An antibody Fv against ribosomal protein L7/L12

The binder covered a largely helical surface of 50S ribosomal protein L7/L12 from Bombilactobacillus. The end of a helix lay at its centre, flanked by a hydrophobic patch and an arginine-bearing loop. All structures and binding outcomes described here were predicted by computation rather than measured in a laboratory.

Target sequence: MNKQQILNLLGLAYKAHCVISGQDLVLKSLKQRQVEFVFLASDLSTTFLKKITSILDQYQVSFTTDFSQAELSQAIGRLRKTIAITDQGFAKRFKELTMIN

Starting Fv: VH: QVQLVQSGAEVKKPGASVKVSCKGSGYIFSLYLIHWVRQAPGQRLEWIGEILDDNIFAKYNQKFKGRVTLTVDISASTAYMELSSLRSEDTAVYYCAREPGSPSIKAFDIWGQGTLVTVSS VL: DVVMTQSPLSLPVTPGEPASISCRSSQSLVDLYGDDYLNWYLQKPGQSPQLLIYGASNRFSGVPDRFSGSGSGTDFTLKISRVEAEDVGVYYCMQNYQRPYTFGQGTKVEIK

Computed backbone of the complex, before any changes:
Amino acid sequence: MNKQQILNLLGLAYKAHCVISGQDLVLKSLKQRQVEFVFLASDLSTTFLKKITSILDQYQVSFTTDFSQAELSQAIGRLRKTIAITDQGFAKRFKELTMIN
Amino acid sequence: QVQLVQSGAEVKKPGASVKVSCKGSGYIFSLYLIHWVRQAPGQRLEWIGEILDDNIFAKYNQKFKGRVTLTVDISASTAYMELSSLRSEDTAVYYCAREPGSPSIKAFDIWGQGTLVTVSS
Amino acid sequence: DVVMTQSPLSLPVTPGEPASISCRSSQSLVDLYGDDYLNWYLQKPGQSPQLLIYGASNRFSGVPDRFSGSGSGTDFTLKISRVEAEDVGVYYCMQNYQRPYTFGQGTKVEIK
């Protein structure tokens, strides 16, 4: 897994309007079945990580916790802890890149 | 010396297809979105679609309703736009354009020179 | 589709004088994060479009500082503080907030 390759692809998904960010908006979009993949900052609180990963599992949405808030924020140019991918093509590629091993 | 160079002018009959190429140089092609825009004589610019890689992401203006196909050959640093079932209304200059790599700039910074496609009987 | 409306459509100017072009969208172009998805392009005679302003107000690299953009939401303005002969051409606003991305009618700036 090349973290910079994944972060570059995240930046492209953002530029293509395939990203929703912010905890409240991501949760709303997830309940509306609009979310295909999620980046969760590795430095989120343990309590929140347990809550959100339980919800993601409930909706059967893949996610990664491999990236810090700083890394995610730099990739999209905004301070964000939670980033959702709404496009199936980008999401498939993120699953492939993050699920190696 | 970042540039996009398009294939030459085409003359087609109604019902035919055209495939316009757009070769990028001076940058890493796979890291940029490619957009296609056309301009019919005396008309405003019209967005056709965008592509990163035909195995990852492409979106189309529904006006063209299955007549347009966008593809990319990464190894050749070339994007293609194929427009089928040509009509006289498709006579226009067709441009490719890229979107820069910066996450803060959501606009088309480099444009190809344009390809005139003329559809006449 | 988002409709983009420019005014004026024709703008004869004297070199050295200011020029102002209005662009209105049929719906807001500002996202939940406060960013406006409005760009300005210039198409000089016989040339491809070139980027002037992105995000409503940000001047693209290499664009002279006599060009400025302002506005937010649905109302946007491009200003040229002192028009030069090389500024002739057709100016387009463009929204990339919502697909399909759409352009204004164009404003033809010419020397009178």

Numbering is sequential along each chain. Binder residues carry VH or VL, and unprefixed residues are the target's.

At the start, the backbone of CDR-H3 hydrogen-bonded to K15, while light-chain tyrosines rested against H17. CDR-H2 covered the hydrophobic patch at L12 and F90, and CDR-L1 reached S21, R78 and R80. Each trial was built on and compared with the template, the best design up to that point.

Trial 1 combined VH P103V and VH K106W in CDR-H3, and predicted binding was greatly reduced. The proline had lain against I76 and the lysine against Y14. The variant could not be placed reliably on the target, so its contacts were unknown. Losing proline's backbone restraint or adding a bulky indole may have disturbed the loop.

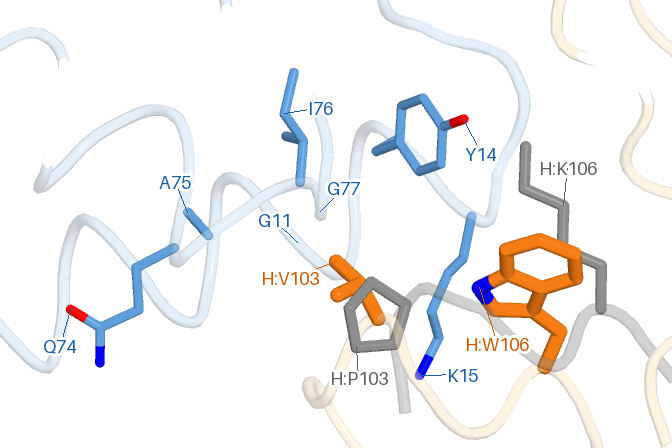
VH P103V and VH K106W near Y14, K15 and I76, with old side chains in gray, new ones in orange and target residues in blue. In every panel, a dashed line is a polar contact in that particular model; the text goes by what most predictions agree on, which may be fewer bonds.

Trial 2 paired VH L33H in CDR-H1 with VH P103G and ranked far lower. The leucine had packed against K15 and A16, and no dependable pose emerged for the variant. A polar ring may have suited that spot poorly, or glycine may have loosened the loop over I76.

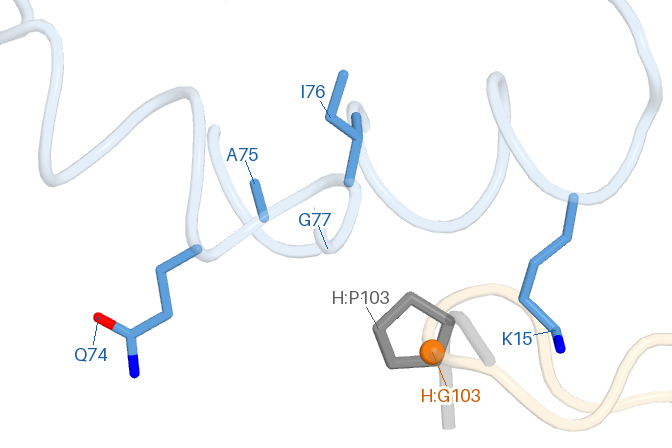
VH P103G, laid onto the template's pose, near K15, I76 and G77.

Trial 3 made VH I56F in CDR-H2 and VL Y33Q in CDR-L1, and was expected to be a much weaker binder. The isoleucine had touched F90, while the tyrosine had hydrogen-bonded to S21 and lain against R78 and R80. Glutamine lacks the flat face that a ring offers arginine, but the uncertain pose left either change open to blame.

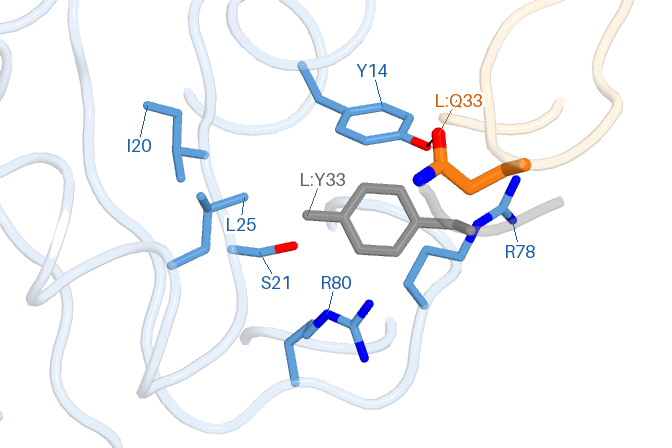
VL Y33Q near S21, R78 and R80.

Trial 4 introduced VL Y37S in CDR-L1 and VL Y101H in CDR-L3, making the design far less likely to bind, by the model. Both tyrosines had packed against H17. The new contacts could not be read, though smaller side chains would plausibly have left H17 less enclosed.

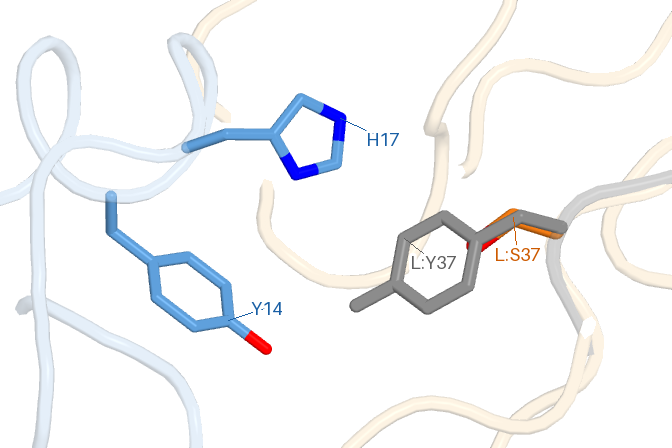
VL Y37S, laid onto the template's pose, beside Y14 and H17.

Trial 5, VH I105V with VH K106W, ranked far lower. VH I105 had bonded to K15 through its backbone, which valine could in principle preserve. Tryptophan beside Y14 was the more drastic substitution, but there was no trustworthy complex to show which mattered.

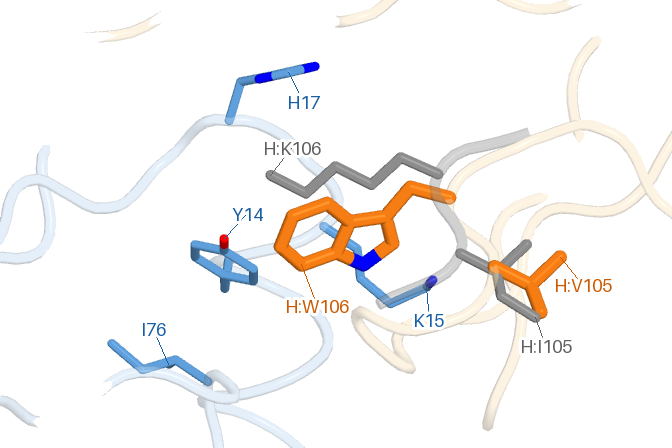
VH I105V and VH K106W, laid onto the template's pose, near Y14, K15 and H17.

Trial 6 brought together VH F57Y in CDR-H2 and VH K106R, and predicted binding was reduced. The phenylalanine had sat among A16, C18, D87 and F90, and the lysine against Y14. These changes preserved the ring and the positive charge, and without a reliable pose the loss went unexplained.

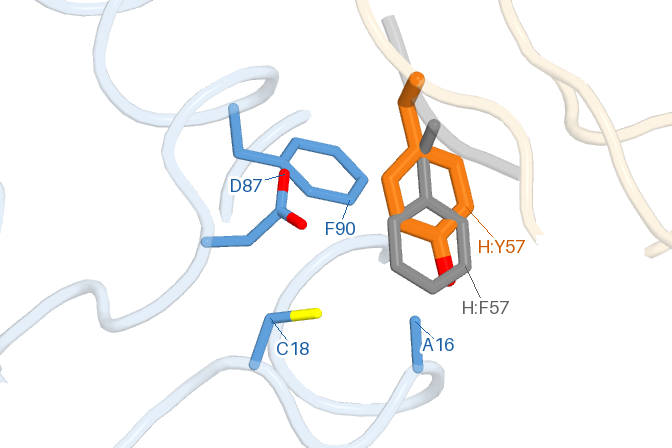
VH F57Y among A16, C18, D87 and F90.

In trial 7, VH P103L with VL Y101E was expected to reduce affinity sharply. The old residues had contacted I76 and H17, respectively, and the variant's placement was unresolved. Leucine may have freed the backbone too much, or a carboxylate may have been a poor substitute for a ring beside H17.

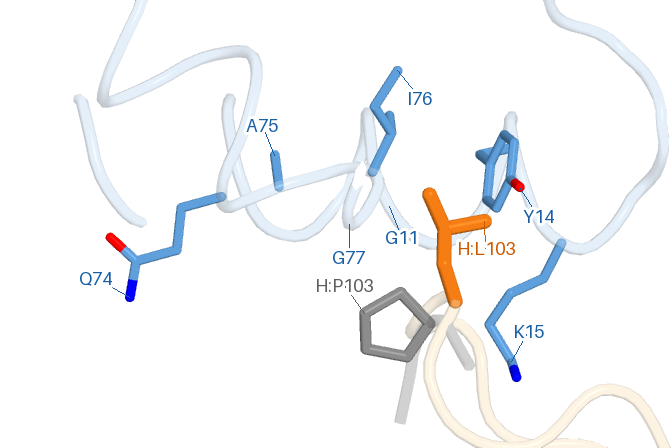
VH P103L, laid onto the template's pose, near Y14, K15 and I76.

Trial 8 combined VH F57Y with VL Y33D and ranked far lower. The first change added a hydroxyl near D87, and the second removed the tyrosine spanning S21, R78 and R80. Aspartate's charge complements arginine but may not have replaced the ring's packing, a guess that the ill-defined pose could not confirm.

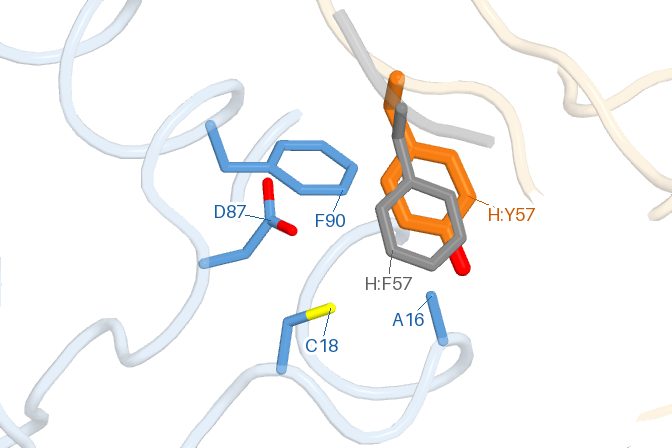
VH F57Y beside A16, C18, D87 and F90.

Trial 9 made the single change VH L31N in CDR-H1, and predicted binding was improved. Leucine had only grazed L12, and asparagine brushed N8 and L12. A polar amide perhaps suited this edge of the interface better, although such faint contacts explained little, and the salt bridge from VH K59 to D87 was lost. This design became the template.

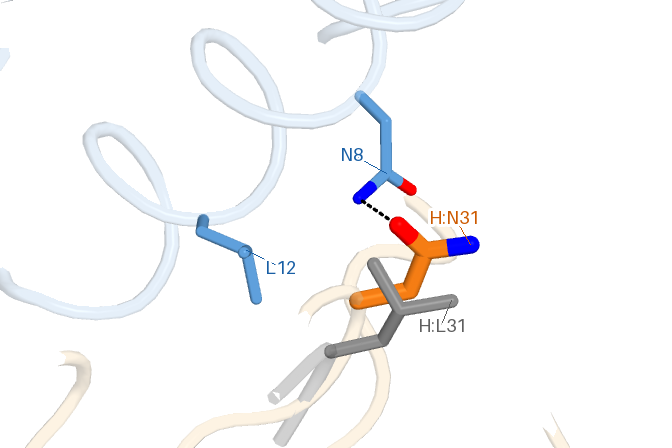
VH L31N near N8 and L12.

Trial 10 tested VH L33V alone, and it was expected to be a much weaker binder. In the new template the leucine lightly touched L12, K15 and A16, whereas the shorter valine made no lasting contact. VH I105 lost its backbone bond to K15 and VH P103 left G77, although the VH K59 bridge to D87 returned. The leucine's reach may therefore have helped seat CDR-H3.

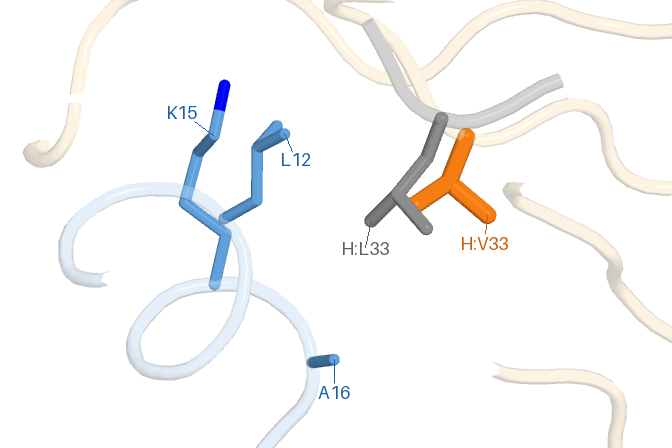
VH L33V near L12, K15 and A16.

Trial 11 joined VH K106W to VL Y33D, and predicted binding was greatly reduced. In the template the lysine lay against K15, and the tyrosine hydrogen-bonded to S21 and, through its backbone, to R78. No credible pose was found. As in the other designs with tryptophan at VH 106, added bulk or lost charge was a possible cause, never tested alone.

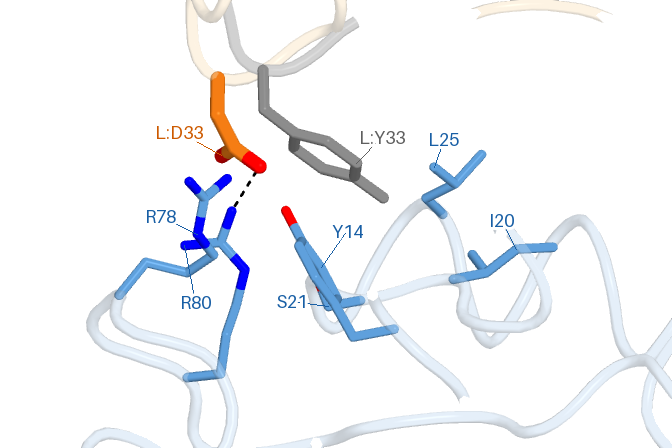
VL Y33D near S21, R78 and R80.

Trial 12, VH L33I with VH P103I, ranked lower. VH I33 skimmed L12 and A16 but missed K15. Where the proline had covered A75, I76 and G77, VH I103 met G11, Y14, K15 and I76. Salt bridges formed from VH K59 to D87 and from VL D31 to R78, while VL Y33 lost its backbone bond to R78. The new contacts apparently did not repay the cost of rearranging the interface.

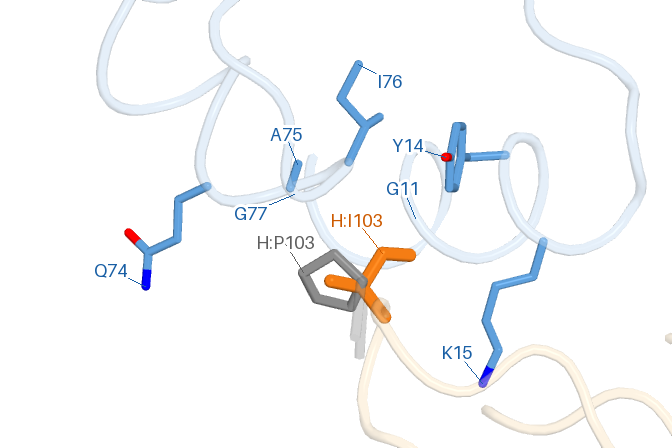
VH P103I among G11, Y14, K15 and I76.

Trial 13 combined the reversion VH N31L with VL Y33D and was less likely to bind, by the model. Leucine, like asparagine, made only glancing contact with N8 and L12, and it also brushed Q5. The aspartate formed salt bridges with R78 and R80 but gave up the hydrogen bond to S21 and the backbone bond to R78. Because a favorable change was undone at the same time, the aspartate's own effect was unclear.

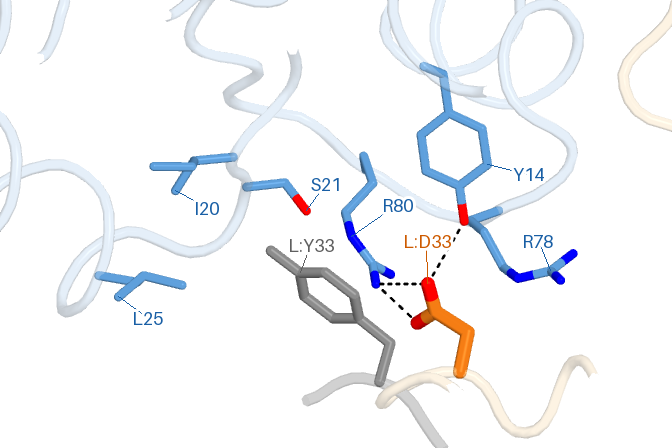
VL Y33D with S21, L25, R78 and R80.

Trial 14 paired VH F57Y with VH S104G in CDR-H3, and predicted binding was greatly improved. Tyrosine kept the phenylalanine's contacts with A16, C18, D87 and F90. Neither serine nor glycine at VH 104 held any steady contact, and VH P103 lost its packing against I76, so the contacts did not account for the gain. Glycine may have allowed a more comfortable turn in the loop, but neither change was isolated. Both passed into the template.

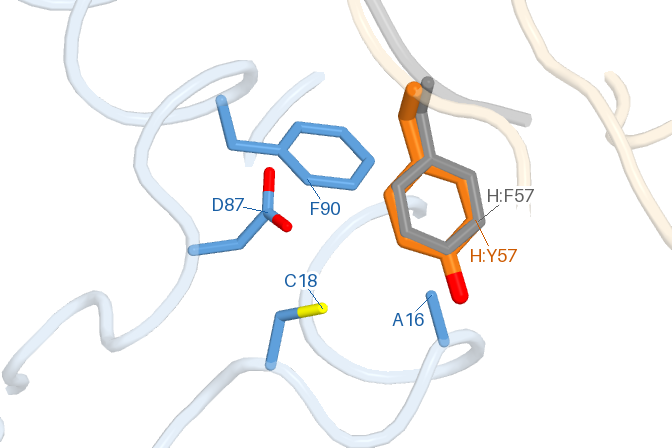
VH F57Y with A16, C18, D87 and F90.

In trial 15, VH K106R with VL R99Y in CDR-L3 was expected to enhance affinity. The lysine had packed against K15, close to the like charge of R78. Arginine lay against Y14 and K15 and hydrogen-bonded to the Y14 backbone. VL Y99 kept the bond to the A16 backbone and added packing against H17. Elsewhere, VL D31 bridged to R78, VL Y101 bonded to H17, and VL Y33 traded a hydrogen bond with S21 for one with R80. Together the changes seemed to fit the helix end more closely, and both were kept.

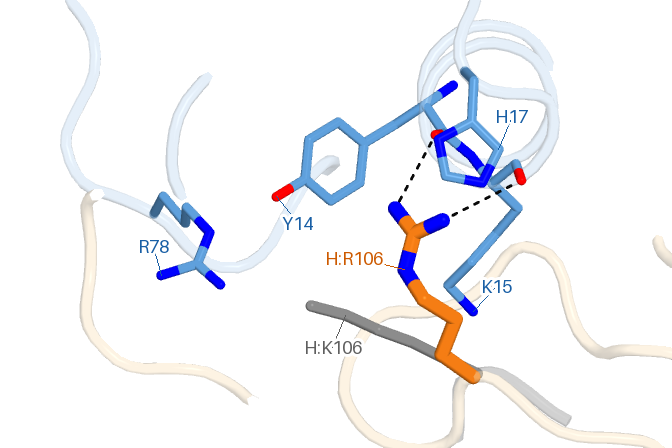
VH K106R near Y14, K15, H17 and R78.

That design was the best overall and ranked far higher than the start. It carried VH L31N, VH F57Y, VH S104G, VH K106R and VL R99Y.

Final Fv: VH: QVQLVQSGAEVKKPGASVKVSCKGSGYIFSNYLIHWVRQAPGQRLEWIGEILDDNIYAKYNQKFKGRVTLTVDISASTAYMELSSLRSEDTAVYYCAREPGSPGIRAFDIWGQGTLVTVSS VL: DVVMTQSPLSLPVTPGEPASISCRSSQSLVDLYGDDYLNWYLQKPGQSPQLLIYGASNRFSGVPDRFSGSGSGTDFTLKISRVEAEDVGVYYCMQNYQYPYTFGQGTKVEIK

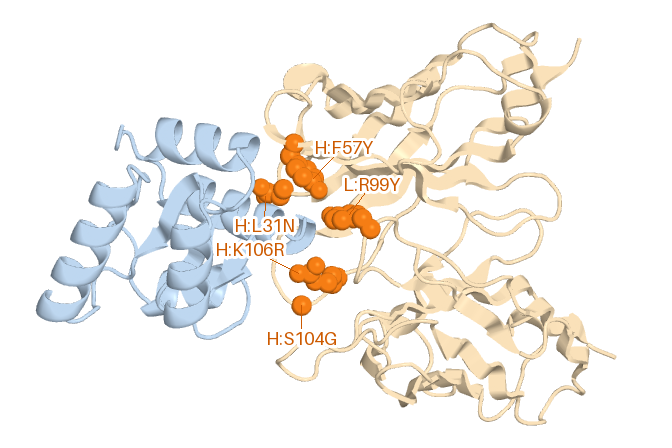
The final complex, with the target in pale blue, the binder in pale orange and side chains that differ from the start as orange spheres.

The predictions favored a binder that enclosed the helix end from Y14 to H17. K15 was held by the backbone of VH P100, VH S102 and VH I105, with leucine at VH 33 alongside and arginine at VH 106 reaching the Y14 backbone. H17 was surrounded by tyrosines at VL 37, VL 99 and VL 101. On the flanks, F90 took hydrophobic and aromatic cover from VH L52, VH I56 and VH Y57, while the arginine loop met the ring of VL Y33 and the acidic VL D31 and VL D35. Asparagine was preferred to leucine at VH 31, and glycine at VH 104 was favored together with VH Y57.

The clearest thing to avoid was shortening VH L33 to valine. Designs that replaced VH P103, removed the contacting VL tyrosines or put tryptophan at VH 106 also ranked lower, though always with a second change present. Extra salt bridges did not guarantee better predicted binding, and context mattered: VH F57Y and VH K106R ranked lower as a pair on the starting design, yet both belonged to the best one.